Shaping a minibinder against a VapC45 PIN-like domain

A tryptophan, with its broad aromatic ring and a nitrogen that can donate a hydrogen bond, stands out on one helix of the target, a VapC45 PIN-like domain-containing protein from Actinomycetes. The binder is a helical miniprotein of 90 residues. Every structure here, and every judgment about binding, comes from computation rather than experiment.

Target sequence: MAARAGEERFFADESVLGVGKALTIARRDTIHTGHVLIPEVPLGAKDPEWIPIVASKGLVALGRDGKMRTRPGERELIIEHKLRVIRIGDKRDLNGWDMLVRFVRYWGAIEEEITRRGEGPWFLSLMPDGLHEWQLRP

Starting binder: NQKELKKELKNALIVLDEMLAEVEEDSEEAKLINFLRSQVEKSLKSDSPDMAKEVLFVTKEVLKRLHSEGRFSGPNFEKWIKDVKELLSQ

This is the structural model for those sequences.
Amino acid sequence: MAARAGEERFFADESVLGVGKALTIARRDTIHTGHVLIPEVPLGAKDPEWIPIVASKGLVALGRDGKMRTRPGERELIIEHKLRVIRIGDKRDLNGWDMLVRFVRYWGAIEEEITRRGEGPWFLSLMPDGLHEWQLRP
Amino acid sequence: NQKELKKELKNALIVLDEMLAEVEEDSEEAKLINFLRSQVEKSLKSDSPDMAKEVLFVTKEVLKRLHSEGRFSGPNFEKWIKDVKELLSQ
């Protein structure tokens, strides 16, 4: 009901699935891994499977950093497919509320960066003090 | 302004309860509203002004989105939104 076919702009990956579901309820333009509107990306989909699909649909990927900024091979896939990525970065182990706060607090800045930057590939780290670009190509 | 923060947290409970009455029990919307409600209650038990401001801000923004989607209406909602916006701008 909240997300509507053809209005999708954001894709929440499995690392933020709980918050992704909340965003999907609150926004028409957000879907997540396993969502009925993207049946090509089921739960458990691996990077070589979901990254090309999400990028081809023109979606901005939302997520959170793991122990490493990117998984092995992920950086190359992001570059190859021109994926636009925003990931929460924090030294603390954030719970679902903390991640929701982070996205909500900076959603205006997220929209501004999407408009300013246009096409990918790009990677923004959503830190406690805001969005910071991470250089995909050293 | 701890007293005003607690006042608006209590008003948030009123708004959230009004919204719960407008959605299907056990719906995904109800789950989200109850999650927000639990955060408001935790903030009321806390003496942290920072937590209160955070909870009010996030709850306001989420409820504004649900309202703009036609999911909720009511006289307490609009007044509460205005009061929270003013309080948080201080």
């Amino acid at each position: 009901m909240a997300a509507r076919a053809g209005e999708e702009r954001f894709f929440a990956d499995e690392s933020v699935l709980g918050v992704g579901k909340a965003l999907t309820i609150a926004r028409r333009d957000t879907i997540h891994t396993g969502h009925v509107l993207i049946p090509e990306v089921p739960l458990g989909a691996k990077d070589p499977e979901w990254i090309p699909i999400v990028a081809s649909k023109g979606l901005v990927a939302l997520g959170r950093d793991g122990k490493m900024r990117t998984r092995p091979g992920e950086r190359e896939l992001i570059i190859e497919h021109k994926l636009r990525v925003i990931r929460i970065g924090d030294k603390r182990d954030l719970n679902g509320w903390d991640m929701l706060v982070r996205f909500v607090r900076y959603w205006g800045a997220i929209e501004e960066e999407i408009t300013r930057r246009g096409e990918g590939p790009w990677f923004l780290s959503l830190m406690p003090d805001g969005l910071h670009e991470w250089q995909l190509r050293p | 302004n701890q007293k005003e923060l607690k006042k608006e947290l209590k008003n948030a409970l009123i708004v959230l309860d009004e919204m719960l009455a407008e959605v299907e029990e056990d719906s995904e919307e109800a789950k989200l509203i109850n999650f927000l409600r639990s955060q408001v209650e935790k903030s009321l038990k806390s003496d942290s002004p920072d937590m209160a401001k955070e909870v009010l801000f996030v709850t306001k923004e989420v409820l504004k989105r649900l309202h703009s989607e036609g999911r909720f209406s009511g006289p307490n909602f609009e007044k509460w939104i205005k009061d929270v916006k003013e309080l948080l701008s201080q």

That tryptophan is the target's Trp97. The starting binder's second and third helices lie across it and reach the target's Ile25, Leu100, Val101 and Val104, with Arg27 and Arg28 at the edge of the site. Each round makes one swap in the binder and compares the result with the incumbent, the best design so far.

Problem: What does isoleucine in place of Val62, on the third helix, do?

Solution: The predicted effect is positive, and this design becomes the incumbent. Valine only grazes the target's Ala26 and Val104, whereas isoleucine, one carbon larger, rests against its Leu100. The binder's Leu32 also picks up the target's Ala22. The extra carbon probably fills spare room in a nonpolar patch.

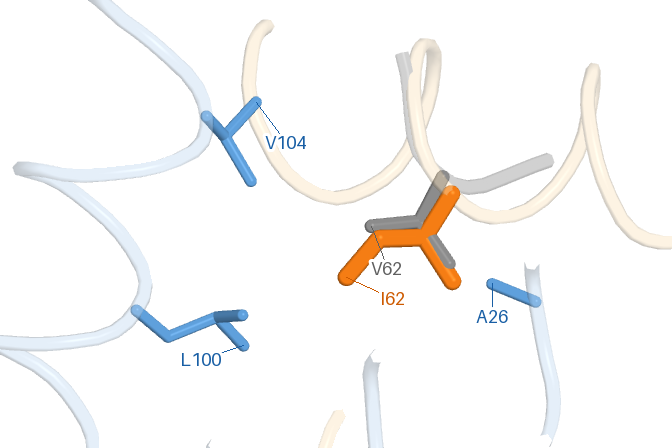
Isoleucine (orange) in place of Val62 (gray), with the target's Ala26, Leu100 and Val104 in blue. In every panel, a dashed line is a polar contact in that particular model; some don't hold up in repeat predictions, and the text doesn't count them.

Problem: How does methionine in place of Arg65, a turn further along, fare?

Solution: The predicted effect is strongly negative. Methionine touches the target's Ala26 and Arg27 as arginine does, and removes a positive charge close to Arg27. Yet the binder's Val58 loses the target's Val104, and Ile62 loses Leu100. Relieving the apparent repulsion seems not to make up for looser packing along the helix.

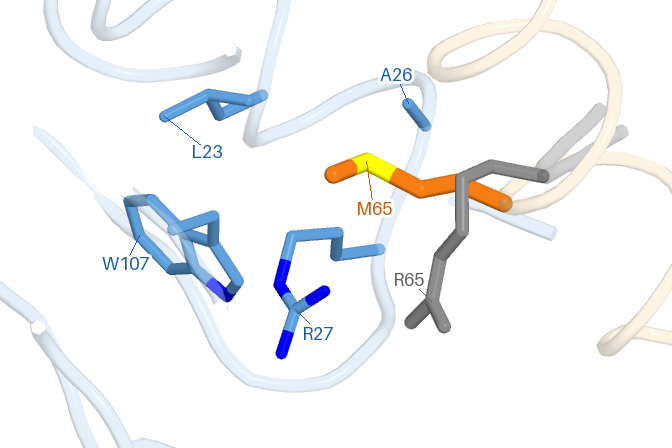
Methionine in place of Arg65, with the target's Leu23, Ala26, Arg27 and Trp107.

Problem: What comes of asparagine in place of Lys31, on the second helix?

Solution: It has a negative predicted effect. Neither side chain keeps a steady hold on the target, so contacts do not explain this. Asparagine suits helices less well than lysine, which may be the cost.

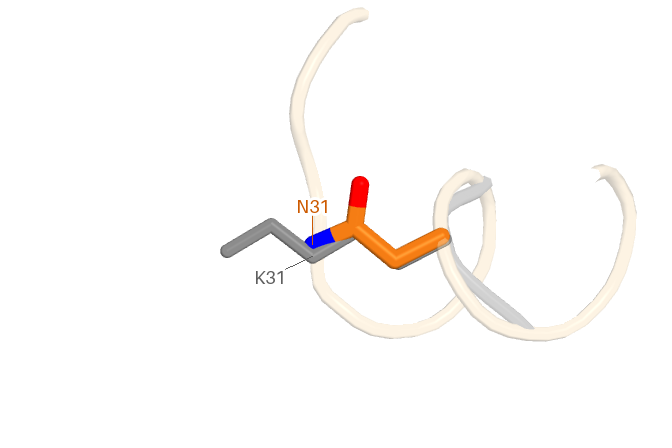
Asparagine in place of Lys31, with no target residue near enough to draw.

Problem: And valine in place of Leu36, on the same helix?

Solution: The predicted effect is large and negative. Both residues merely brush the target's Trp97. The reason may lie within the binder, where a shorter side chain that branches close to the backbone could support the helix less well.

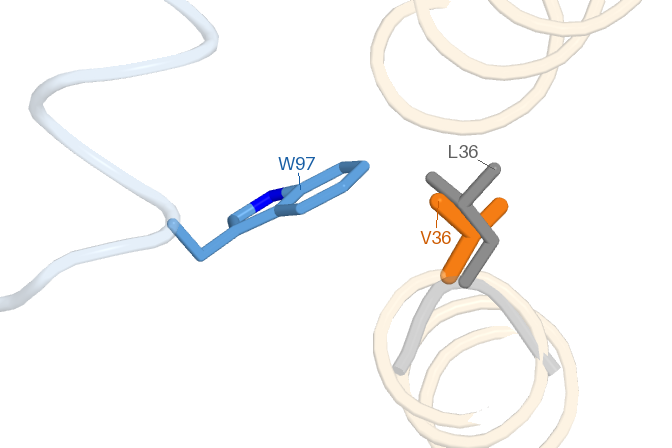
Valine in place of Leu36, beside the target's Trp97.

Problem: What happens with proline in place of Gln39, also on the second helix?

Solution: Here the predicted effect is sharply negative. Proline still lies against the target's Trp97, but the surroundings shift: the binder's Phe35 gains the target's Leu100, while Ile62 trades Leu100 for Ala26. Proline lacks both glutamine's flexible polar arm and the backbone hydrogen a helix needs, and either loss could matter.

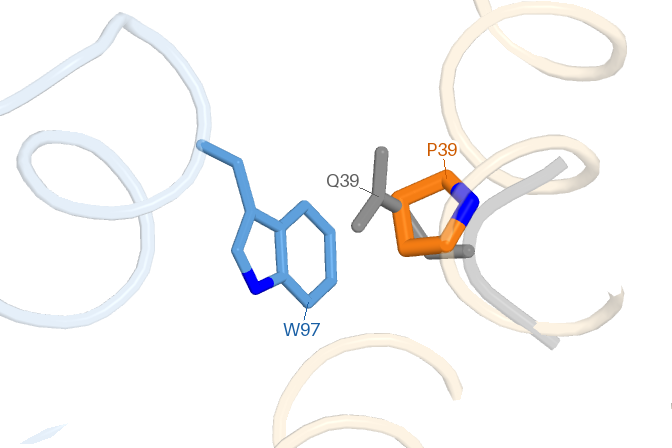
Proline in place of Gln39, beside the target's Trp97.

Problem: What about tyrosine in place of Gln39?

Solution: Its predicted effect is heavily negative. The ring meets the target's Trp97, but the binder's Val58 comes away from the target's Val104 and Ile62 from Leu100. A stiff, bulky ring may keep the binder from seating as closely.

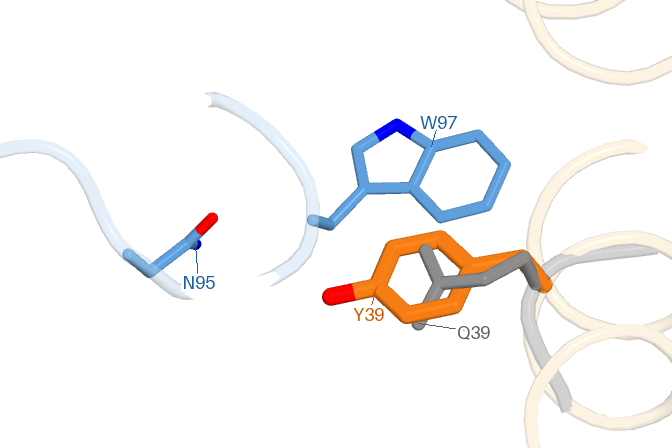
Tyrosine in place of Gln39, with the target's Asn95 and Trp97.

Problem: How does leucine in place of Ile62, on the third helix, compare?

Solution: The predicted effect is about neutral, and isoleucine stays. Leucine exchanges firm contact with the target's Leu100 for light touches on Leu23, Ala26, Leu100 and Val104. Since both isomers do better than valine, nonpolar volume appears to matter more here than exact shape.

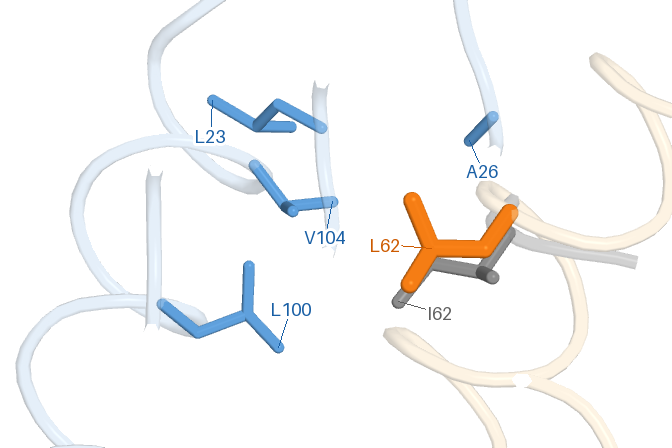
Leucine in place of Ile62, among the target's Leu23, Ala26, Leu100 and Val104.

Problem: What follows from methionine in place of Leu32, on the second helix?

Solution: A strongly negative effect is predicted. Methionine keeps leucine's partners, the target's Ala22 and Ile25, and the binder's Glu69 even gains the target's Met1, so the contacts leave the drop unexplained. Perhaps compact leucine fits this spot more snugly than a flexible chain.

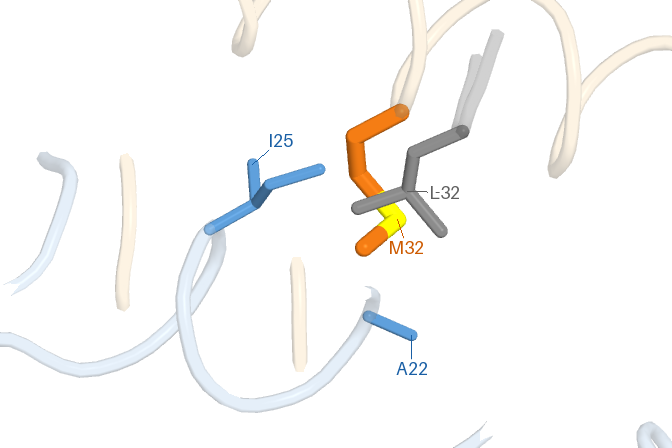
Methionine in place of Leu32, against the target's Ala22 and Ile25.

Problem: Back at position 39, how does tryptophan in place of Gln39 do?

Solution: The predicted effect is negative by a wide margin, although contact with the target's Trp97 persists. Proline, tyrosine and tryptophan all touch that ring and all fall far behind, so touching it is not enough. The position seems to prefer a slim, flexible, polar side chain.

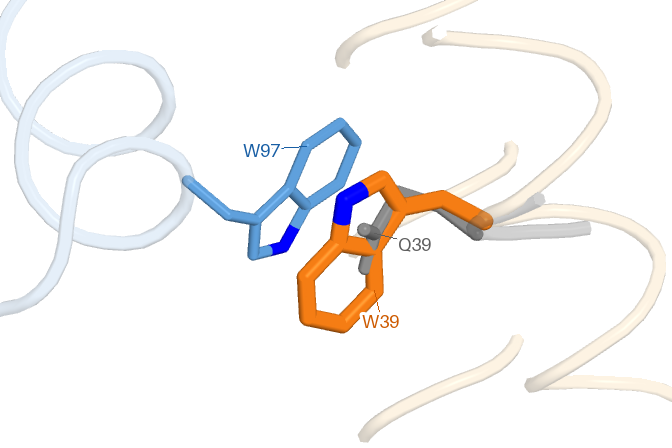
Tryptophan in place of Gln39, next to the target's Trp97.

Problem: What does leucine in place of Glu54, on the third helix, bring?

Solution: The predicted effect is severely negative. Glutamate forms a hydrogen bond with the target's Trp97 and leans on its Val101. With leucine, the model cannot place the binder with confidence, so there are no reliable new contacts to read. Leucine's side chain cannot accept a hydrogen bond, which suggests that this bond helps position the binder.

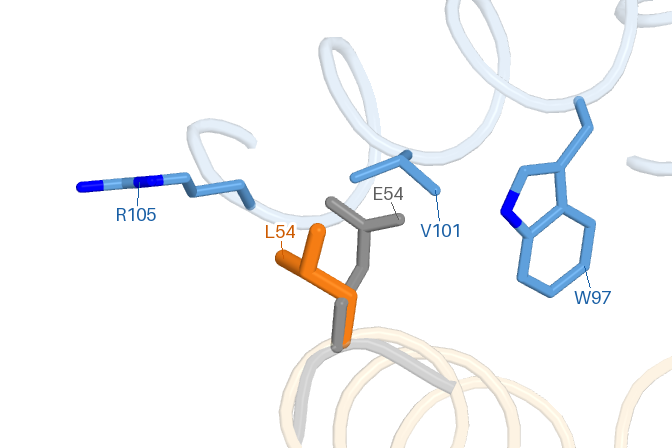
Leucine in place of Glu54, with the target's Trp97, Val101 and Arg105.

Problem: What is the result of phenylalanine in place of Trp80, on the fourth helix?

Solution: A large negative effect is predicted. Neither ring makes lasting contact with the target, but the binder's Val58 loses the target's Val104. Tryptophan may brace the binder's fold from behind the interface, a job a smaller ring would do less well.

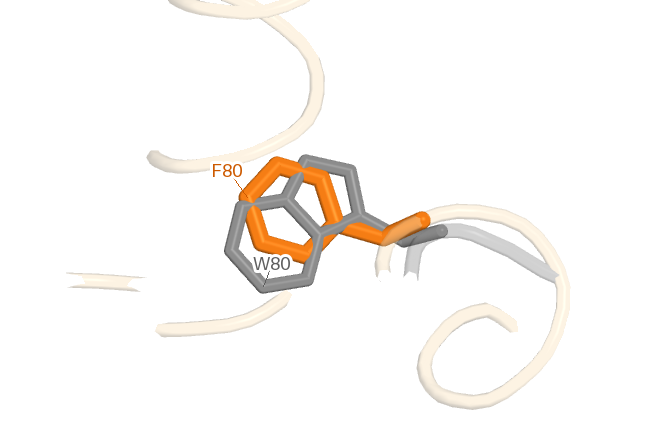
Phenylalanine in place of Trp80, with no target residue close enough to show.

Problem: How about arginine in place of Glu54?

Solution: The predicted effect is deeply negative, and the binder's placement again becomes uncertain. A positive charge might seem suited to the target's nearby Asp98, but arginine, like leucine, cannot accept a hydrogen bond from Trp97. That shared gap is the likeliest reason both swaps fall so far.

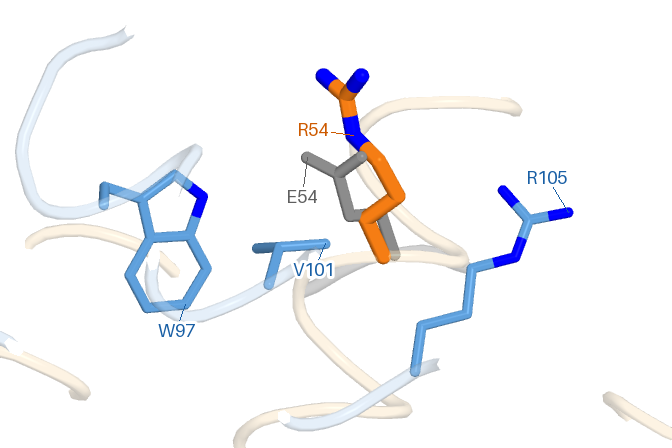
Arginine in place of Glu54, with the target's Trp97, Val101 and Arg105.

Problem: What does tyrosine in place of Leu66, late in the third helix, do?

Solution: This swap has a positive predicted effect and joins Ile62 in the new incumbent. Leucine sits against the target's Ile25, while tyrosine only skims Ile25 and Ala26. The gains come from its neighbors: the binder's Ile62 adds the target's Val104, Glu69 adds Arg27, and Arg65 gives up Ala26 and forms a salt bridge with Asp29. The larger ring plausibly helps by adjusting how this end of the helix sits.

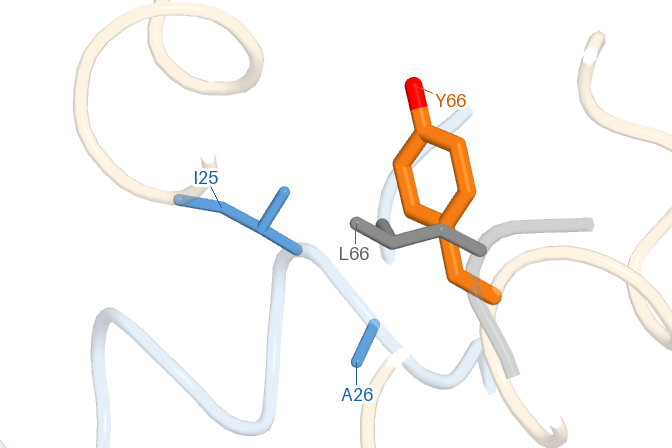
Tyrosine in place of Leu66, near the target's Ile25 and Ala26.

Problem: What happens with alanine in place of Val40, on the second helix?

Solution: The predicted effect is negative. Neither residue engages the target consistently, so the interface offers no explanation. The smaller side chain may leave a gap inside the binder.

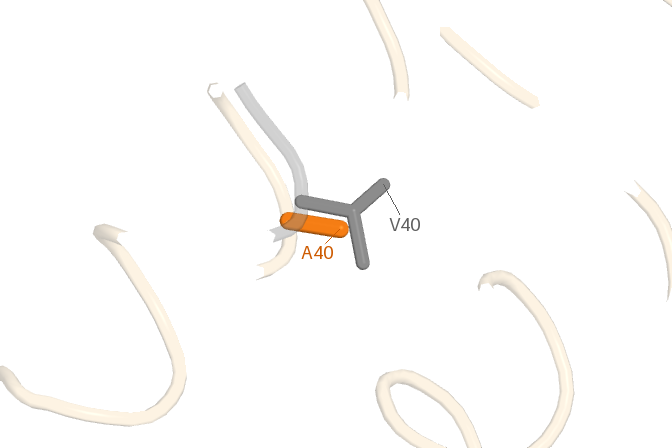
Alanine in place of Val40, with no target residue in drawing range.

Problem: And glutamine in place of Glu61, on the third helix?

Solution: The predicted effect is essentially nil, so the incumbent keeps glutamate. Both side chains lie against the target's Val104. They are nearly the same shape, which suggests that the contact depends little on charge.

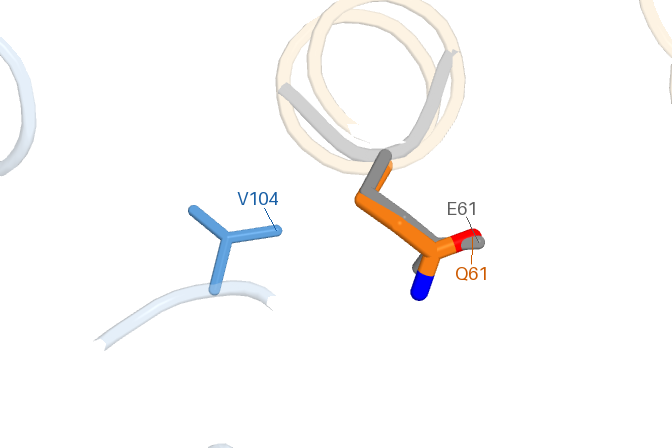
Glutamine in place of Glu61, against the target's Val104.

Problem: What comes of glutamine in place of Arg71, in the loop after the third helix?

Solution: The predicted effect comes out negative. Arginine rests on the target's Met1 and hydrogen-bonds to the backbone of both Met1 and Ile25. Glutamine keeps the bond to Ile25 but leaves Met1 for Ala2. The binder's Tyr66 settles onto the target's Ile25, while Ile62 loses Leu100. A shorter donor apparently does only part of arginine's job.

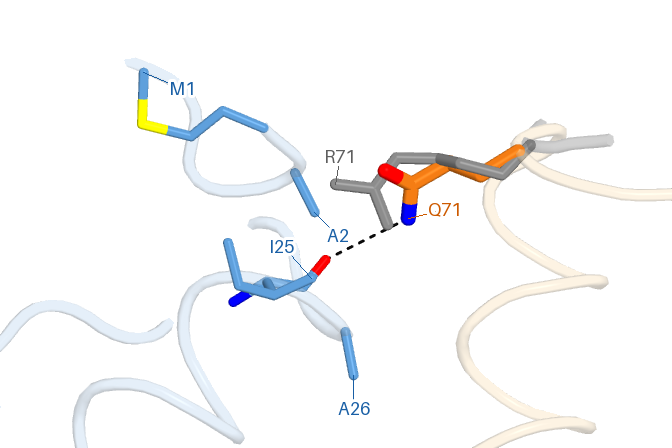
Glutamine in place of Arg71, with the target's Met1, Ala2, Ile25 and Ala26.

Problem: How does leucine in place of Arg71 fare?

Solution: Its predicted effect is strongly negative. Leucine still touches the target's Met1, but the hydrogen bonds to the backbone vanish. The binder's Ile62 also loses the target's Val104, and Glu69 loses Arg27. The order of arginine, then glutamine, then leucine follows their hydrogen bonding, which probably secures this loop.

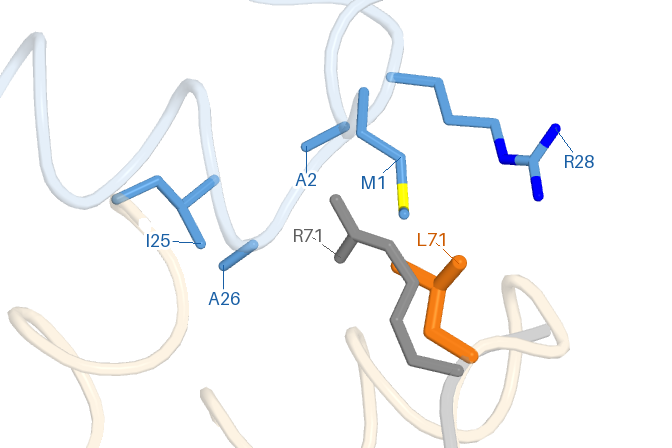
Leucine in place of Arg71, with the target's Met1, Ala2, Ile25, Ala26 and Arg28.

Problem: What does alanine in place of Glu69, at the end of the third helix, do?

Solution: A negative effect is predicted. Glutamate lies along the target's Arg27 and Arg28, holding Arg28 through a salt bridge and a backbone hydrogen bond. Alanine hardly reaches Ala2 and Arg28. The binder's Arg65 loses its salt bridge to the target's Asp29 and returns to Ala26, while Tyr66 and Arg71 press on Ile25. The added packing seems a poor exchange for the lost charge pairs.

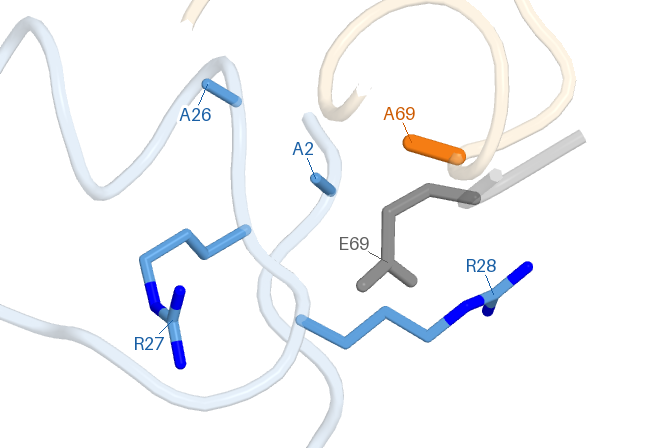
Alanine in place of Glu69, with the target's Ala2, Ala26, Arg27 and Arg28.

The best design overall carries isoleucine in place of Val62 and tyrosine in place of Leu66. It is predicted to bind far better than the starting binder, and its interface is modelled with confidence.

Final binder: NQKELKKELKNALIVLDEMLAEVEEDSEEAKLINFLRSQVEKSLKSDSPDMAKEVLFVTKEILKRYHSEGRFSGPNFEKWIKDVKELLSQ

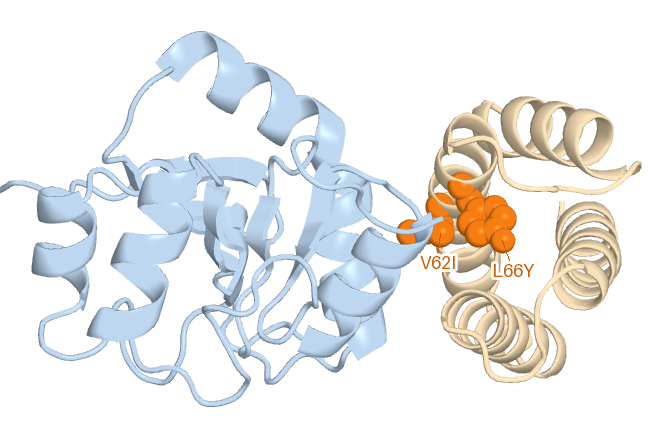
The final complex, with the target in pale blue, the binder in pale orange and the changed side chains as orange spheres.

The predictions favor a nonpolar center held in place by polar contacts. Around the target's Trp97, they favor a hydrogen bond acceptor, glutamate, at binder position 54 and a slim glutamine at 39, alongside the untested Phe35, Val55 and Val58. Facing the target's Leu100 and Val104, position 62 does best with isoleucine or leucine, while 61 accepts glutamate or glutamine. By the target's Ala22, Ile25 and Ala26, leucine is preferred at 32 and tyrosine at 66.

At the edge of the site, the predictions favor Glu69 paired with the target's Arg28, Arg65 paired with its Asp29, and a long donor, Arg71, reaching the backbone of its Met1 and Ile25. They argue against nonpolar replacements at 54, 65, 69 or 71, a reversed charge at 54, and proline or aromatic rings at 39. They also argue against shrinking the binder's Lys31, Leu36, Val40 or Trp80, which appear to matter despite having little or no contact with the target.